# Shaping a minibinder against a Mucorales protein S-acyltransferase

The target was a protein S-acyltransferase from Mucorales fungi, possibly just one domain of the enzyme. Its binding site lay mostly on helices, where nonpolar side chains sat among glutamates and glutamines, with lysines and asparagines in the adjoining loops.

Target sequence: MADHQELLDDLVYFARAGELEDLKEVKASPENFVEKDDTGKTALHMASANNHVDIVKYIVEQLSTLDNKKRIELINTKNDQGNTPLHWAALNGNLEVVEILVKAGGDCKIKNESNISPIYEAQQRNHEKIAEFFLQTMLEEEPEEPLAEDEQFVETGVPTKKGELKKDDE

Starting 67-residue binder: MKLSDEQIDEAVELIDIFFGNGSVDREEAARYKTLSDIEKVVDALFEGISPKAVELFRRLLRKRLGQ

Computed backbone of the complex, before any changes:
């Protein structure tokens, strides 16, 4: 392999172009897939923006060899404009990429330099399934009572959704 | 069902995440008293957007507010 800059250029190029096998042949470390090249691009950003699902899966698998905290940090890497890979996937309507990134720790609420989040991007571009996926994810994130819904329903006798007693005192 | 100032702030923050900062201004927020007031604003903002999305947003809102 040539110098480190050439490695990053190759990663970004192959990720943009959708060339999974060439990407693997670079033999990069997991962190290299979210390292910025000299133009501020990363391989994960470019694969996510261009809907290369196989490459996104591969990169996430590589990042998953790291501990969970590091994986989540790297999945949410900001480019020079503060965009995470999830910003680009959401902007472009790449639902499967969005799902992969979120399941790996991507945060749909991170704001870029323009104060815009991935969920706002999906909503503004009318990517309905992505916006719905983000909302469902956010709904699950706050398990003040991690009620597996049914289990907590049974235990408390105050069914949050069952309704017959749930009136909010209202 | 009257909301505290903190609950109103959290509701506004959630709306701003989805619709962008400034989608609900401070004067309008000062008028919110109940969850119903906020849900009317949400319905107006979601006009023309997926009914499923508005339902999910309402559930999220209620959960965040402890409602």
């Amino acid at each position: 392999m040539a110098d480190h800059q050439e490695l990053l250029d190759d990663l970004v190029y192959f990720a943009r172009a959708g060339e999974l096998e060439d990407l693997k042949e670079v033999k990069a470390s997991p962190e290299n897939f979210v390292e910025k090249d000299d133009t501020g691009k990363t391989a994960l950003h470019m694969a996510s923006a261009n809907n290369h699902v196989d490459i996104v899966k591969y990169i996430v698998e590589q990042l998953s060899t790291l501990d969970n905290k590091k994986r989540i940090e790297l999945i949410n890497t900001k480019n020079d404009q503060g965009n995470t890979p999830l910003h680009w996937a959401a902007l472009n309507g790449n639902l499967e990429v969005v799902e992969i990134l979120v399941k790996a720790g991507g945060d749909c609420k991170i704001k870029n330099e323009s104060n815009i989040s991935p969920i706002y991007e999906a909503q503004q571009r009318n990517h309905e399934k992505i916006a719905e996926f983000f909302l469902q994810t956010m709904l699950e994130e706050e398990p003040e009572e991690p009620l597996a819904e049914d289990e907590q329903f049974v235990e408390t006798g105050v069914p949050t959704k069952k309704g017959e007693l749930k009136k909010d005192d209202e | 069902m009257k909301l505290s100032d903190e609950q109103i702030d959290e509701a506004v923050e959630l709306i701003d995440i989805f619709f962008g900062n400034g989608s609900v201004d401070r004067e309008e927020a000062a008028r919110y008293k109940t969850l119903s007031d906020i849900e009317k604003v949400v319905d107006a903002l979601f006009e023309g957007i997926s009914p499923k999305a508005v339902e999910l947003f309402r559930r999220l809102l209620r959960k965040r507010l402890g409602q």

All structures and binding effects described here were predicted, not measured. Each candidate was built on the best design so far, called the current lead, and compared with it. Throughout, residues numbered above 100 belong to the target, and all others to the binder.

## 1. A53H/L60M

In binder helix 4, A53 only grazed target E132 and L135, while L60 rested against M138 and L139. The A53H/L60M variant was predicted to perform on par with the starting design, which remained the lead.

H53 lay against E128, E132 and L135 and hydrogen-bonded to the E128 backbone, and M60 kept leucine's partners. The binder shifted, and S50 lost its hydrogen bond to E132. R64 gained a salt bridge to E141 but approached the like-charged K109, so gains and losses may have cancelled.

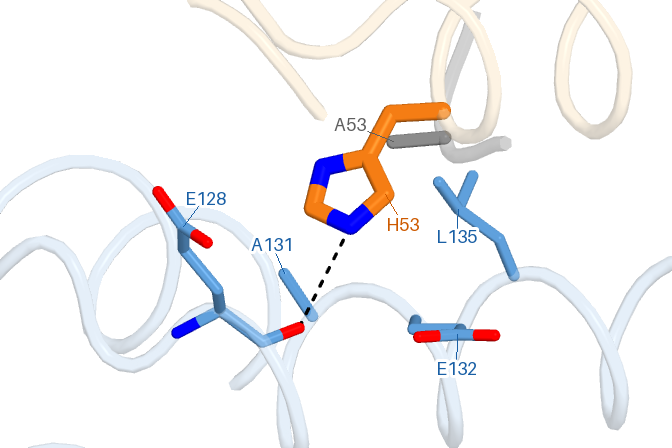
A53H is shown with the old side chain in gray, the new one in orange, and target E128, A131, E132 and L135 in blue. In every panel, a dashed line is a polar contact in that particular model; some don't hold up in repeat predictions, and the text doesn't count them.

## 2. F57N/R64Y

On the same helix, F57 contacted target L135, and R64 formed a salt bridge with E142. The variant's predicted affinity sank far below that of the current lead.

No reliable bound arrangement emerged, leaving the new contacts unknown. Losing a hydrophobic contact, a charge pair or both could have been responsible.

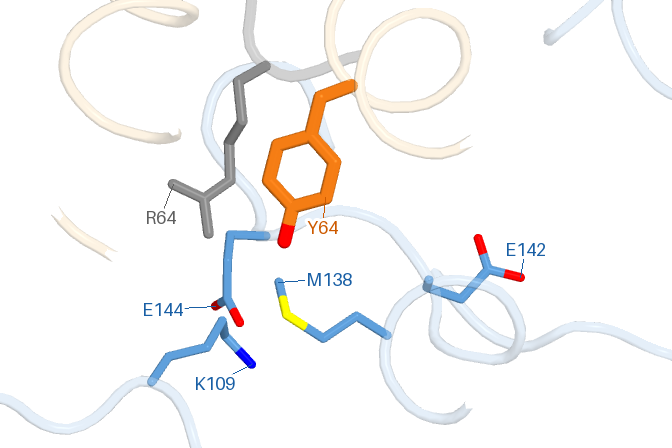
R64Y is shown with target K109, M138, E142 and E144.

## 3. F18E

F18, in helix 1, nestled against target I119, Q123, A131 and L135 and made a backbone hydrogen bond to Q123. F18E was unfavorable for predicted binding.

Glutamate still touched and hydrogen-bonded to Q123, but it lost the nonpolar partners. This patch probably needed a large hydrophobic surface, which a charged, strongly hydrated side chain could not supply.

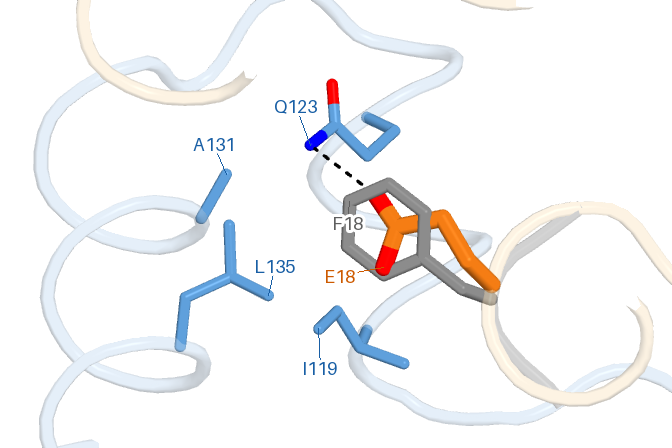
F18E is shown with target I119, Q123, A131 and L135.

## 4. L56H/R62N/R64Y

Along helix 4, L56 lay against target E132 and L135, R62 had no consistent partner, and R64 paired with E142. This variant performed far worse than the current lead in the predictions.

It could not be placed on the target with confidence. R64Y, shared with candidate 2, was a suspect but was never tested alone, and a polar histidine beside L135 may also have been costly.

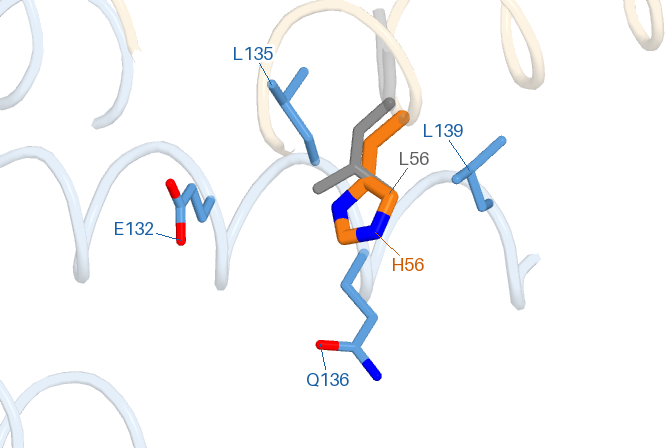
L56H is shown with target E132, L135, Q136 and L139.

## 5. A53L

The methyl group of A53 in helix 4 scarcely reached target E132 and L135. The A53L variant's computed affinity rose above that of the starting design, making it the current lead.

Leucine settled against E128, A131 and E132 as the binder shifted, although S50 lost its hydrogen bond to E132. It probably filled space beside A131 and the glutamates' carbon stems, since even charged residues offer some nonpolar surface.

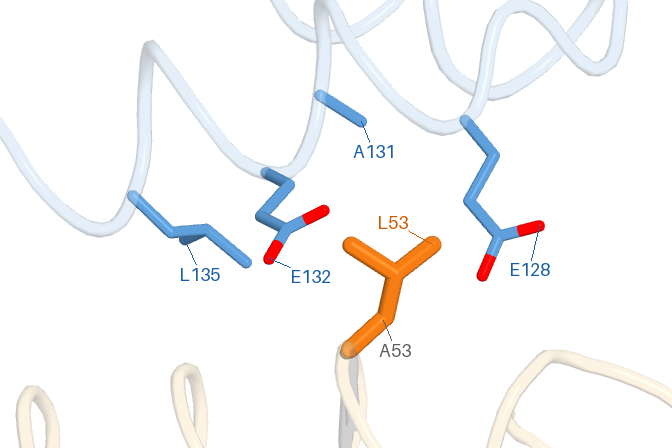
A53L is shown with target E128, A131, E132 and L135, with the old binder overlaid on the new pose.

## 6. I17L

I17, in helix 1, touched target K109 and made a backbone hydrogen bond to S117. I17L was favorable for modelled binding and was carried forward.

Leucine kept both interactions and also reached I119 and M138. The two side chains are isomers, but leucine branches farther from the backbone, which may have improved its fit against this nonpolar surface.

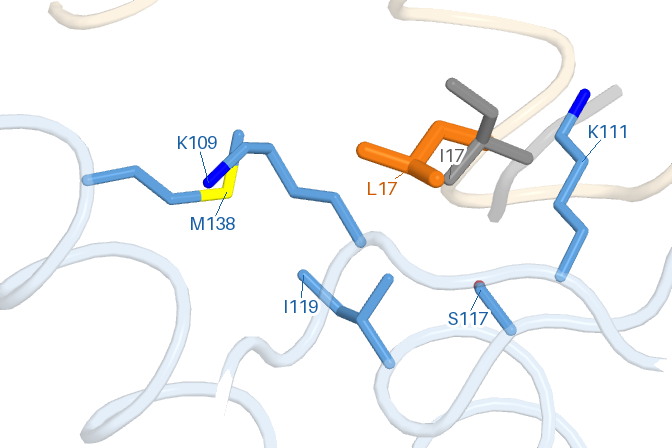
I17L is shown with target K109, K111, S117, I119 and M138.

## 7. F18Y/L35I

F18 occupied the patch formed by target I119, Q123, A131 and L135, whereas L35 in helix 3 made no lasting contact. The variant was predicted to outperform the current lead, and both substitutions were kept.

Y18 preserved phenylalanine's contacts, consistent with a preference for an aromatic ring, and I35 stayed off the interface. Elsewhere, K63 gained a hydrogen bond to the E141 backbone, and S50 lost contact with E128. These changes did not reveal which substitution helped.

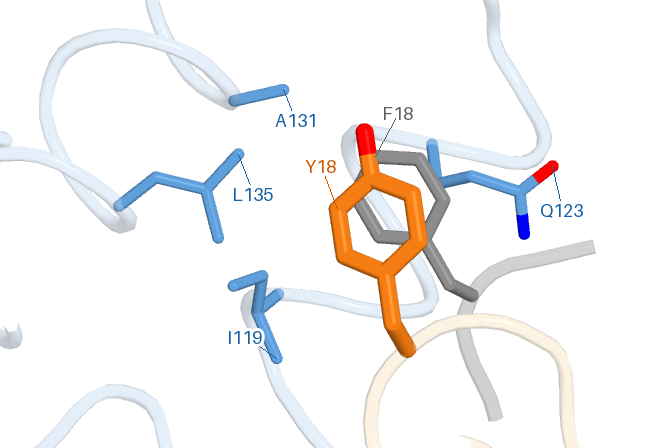
F18Y is shown with target I119, Q123, A131 and L135.

## 8. M1S

M1, in the binder's N-terminal loop, had touched target E170 at the start but had no regular partner in the current lead. With M1S, expected affinity stayed about level, and the lead was unchanged.

Serine found no partner either, suggesting that this terminus contributed little.

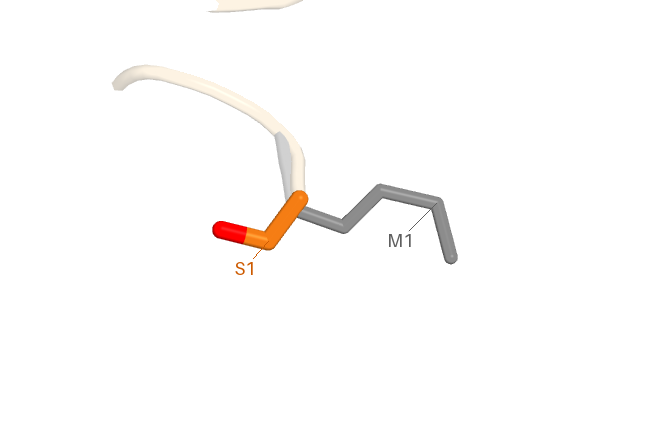
M1S is shown with the old binder overlaid on the new pose and no target residue near enough to draw.

## 9. L14V

L14, in helix 1, only brushed target M138. L14V was computed to be unfavorable for binding.

The shorter valine lost that touch, though so light a contact hardly explained the result. Valine's lower helix propensity, or altered packing within the binder, may have mattered too.

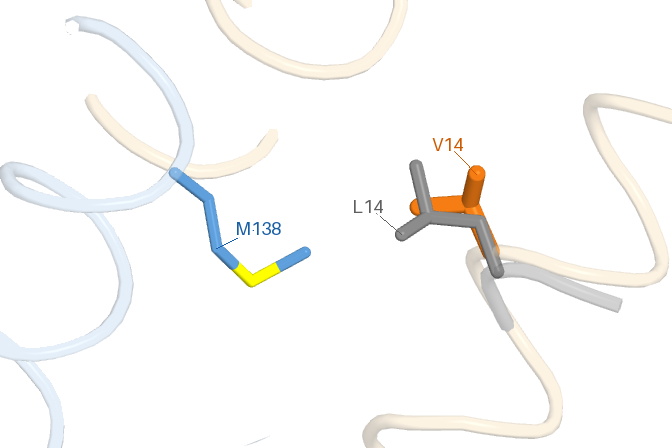
L14V is shown with target M138.

## 10. K52R

K52, in helix 4, leaned on target E132 and formed a salt bridge with it. The K52R variant performed about as well as the current lead in the predictions and was not adopted.

Arginine reproduced both interactions, so either long, positive side chain appeared to suit this glutamate.

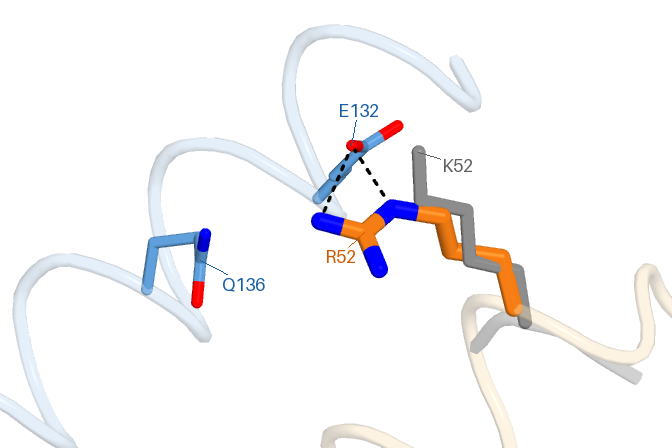
K52R is shown with target E132 and Q136.

## 11. S36E/E39F/I49K

S36 and E39 in helix 3, and I49 in a loop, all lacked persistent target contacts in the current lead. The variant's predicted affinity rose above the lead's, and all three substitutions were carried forward.

K49 hydrogen-bonded to target N126, E36 and F39 remained off the interface, and L56 lost a contact with Q136. Lysine's reach to the polar rim offered a plausible explanation, but its effect was not separated from the helix 3 changes.

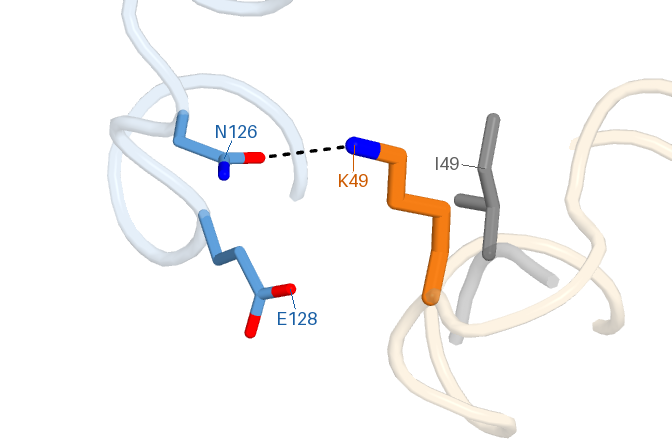
I49K is shown with target N126 and E128.

## 12. L14V/L17R/F19N

In helix 1, L14 grazed target M138, L17 contacted K109 and I119, and F19 rested on Q123. Together, these substitutions were strongly unfavorable for predicted binding.

V14 lost M138, and N19 only skimmed Y120 and Q123. R17 kept K109 but lost I119 and brought positive charge near K111. Repulsion and poorer packing probably added to the penalty already seen for L14V alone.

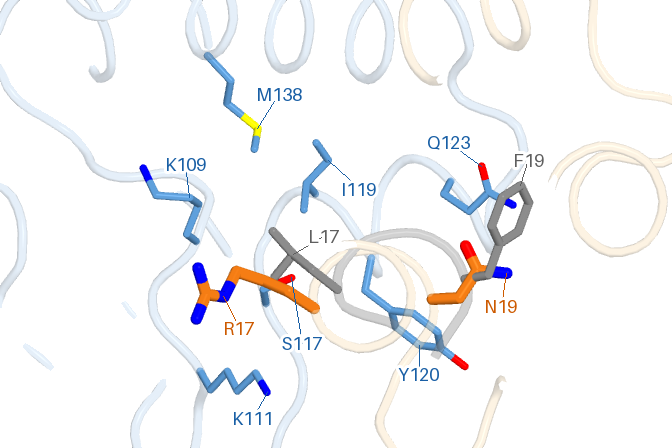
L17R/F19N is shown with target K109, K111, S117, I119, Y120, Q123 and M138.

## 13. N21P/D37E/R59E

Loop residue N21 lightly touched target N115, D37 in helix 3 had no stable partner, and R59 in helix 4 lay against L139. The variant was modelled as performing on par with the current lead, which was retained.

P21 sat against N115, E37 stayed off the interface, and E59 kept L139. S50 gained a hydrogen bond to E128, while the F19 contact with Q123 and the K49 bond to N126 disappeared. Either these changes offset one another or each mattered little.

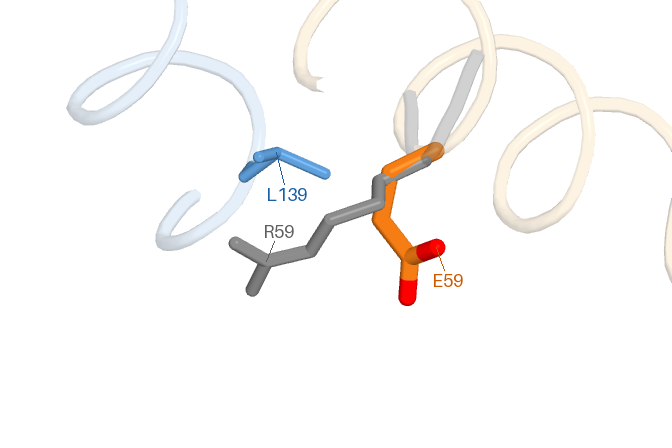
R59E, one of this candidate's substitutions, is shown with target L139.

## 14. R59E

This candidate changed only R59, the helix 4 residue lying against target L139. Computed affinity stayed roughly level, so the current lead kept arginine.

Glutamate maintained the contact despite the reversed charge. L139 probably met the side chain's carbon stem, with little regard for its tip.

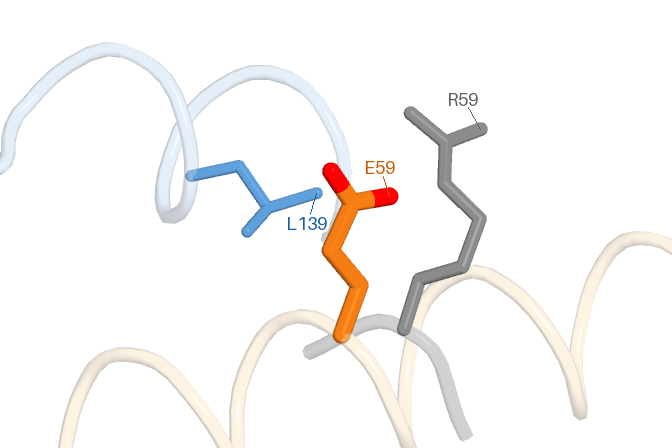
R59E is shown with target L139.

## 15. F19I/F57Y/R64W

F19 in helix 1 contacted target Q123. In helix 4, F57 contacted L135, and R64 by now only brushed M138. The combination was predicted to be highly unfavorable for binding.

I19 merely grazed Y120 and Q123, as W64 did M138, while Y57 kept L135 and hydrogen-bonded to Q123. The binder shifted, gaining contacts through S50 and K63 but separating Y18 from A131, K49 from N126 and L53 from E128. Disturbed central packing may have outweighed the gains, though no single substitution could be blamed.

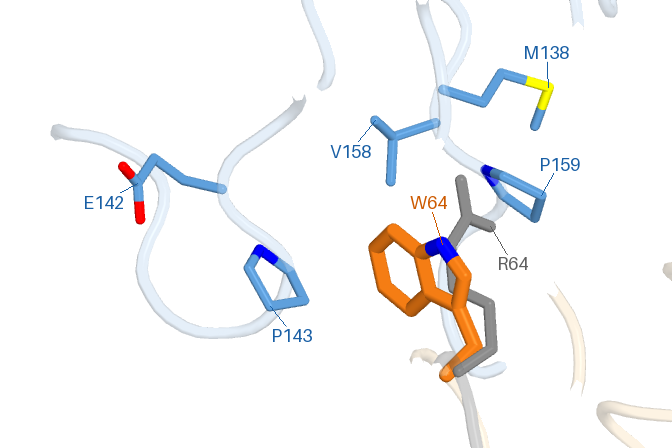
R64W is shown with target M138, E142, P143, V158 and P159, with the old binder overlaid on the new pose.

## 16. F19L/L56F/R64A

F19 in helix 1 rested on target Q123, while in helix 4 L56 met E132 and L135 and R64 skimmed M138. Against the target, this variant was predicted to perform far worse than the current lead.

L19 kept Q123, F56 added Q136 and L139 to leucine's partners, and A64 lost contact. K49 also gained a hydrogen bond to Q123, and K63 a contact with L139. These contacts did not explain the large drop, although crowding by the ring at position 56 was one possibility.

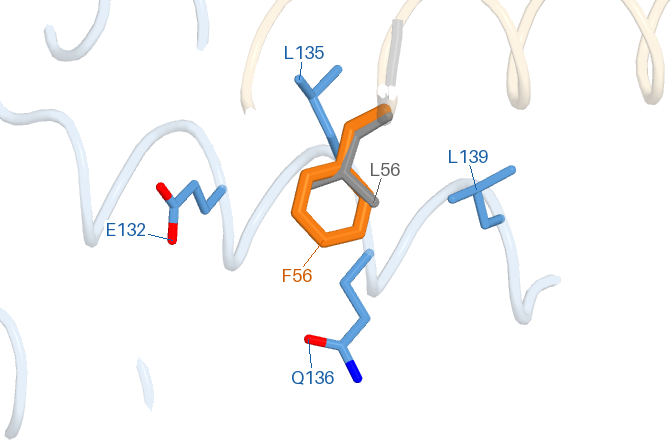
L56F is shown with target E132, L135, Q136 and L139.

## The final design and what the target favored

Candidate 11 was the best overall, carrying I17L/F18Y/L35I/S36E/E39F/I49K/A53L. Its predicted binding was far better than the starting design's, and its interface was modelled with confidence.

Final sequence: MKLSDEQIDEAVELIDLYFGNGSVDREEAARYKTIEDIFKVVDALFEGKSPKLVELFRRLLRKRLGQ

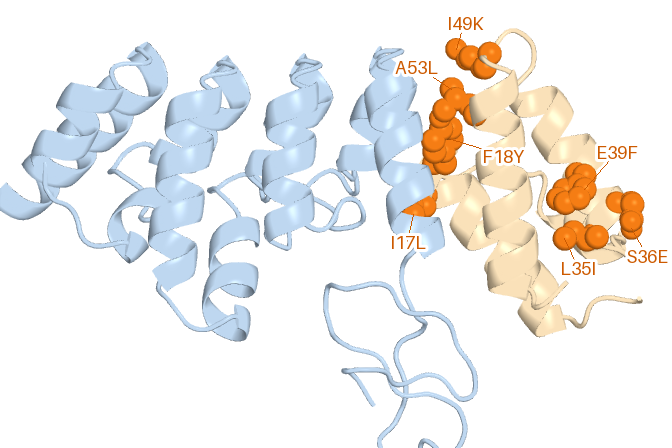
The final complex is shown with the target in pale blue, the binder in pale orange, and side chains that differ from the start as orange spheres.

The predictions favored a hydrophobic face built from binder helices 1 and 4. Leucine at position 17, against target K109 and I119, and at position 53, against E128, A131 and E132, each helped as a single substitution. An aromatic ring at position 18 covered I119, Q123, A131 and L135, with F19 beside it on Q123. L56, F57 and L60 extended the face across L135, M138 and L139.

Long polar side chains suited the rim: lysine or arginine at position 52 beside target E132, K63 bonding to the backbone of L139 and E141, and possibly K49 reaching N126. Position 59 accepted either charge.

The predictions disfavored glutamate at position 18 and valine at position 14. The largest losses came from combinations that put arginine at position 17 near the target's lysines, or replaced R64 along with L56 or F57, and every candidate that replaced F19 also fared poorly. Individual blame remained uncertain, so the pattern favored preserving these residues while fitting nonpolar side chains closely to the center of the site.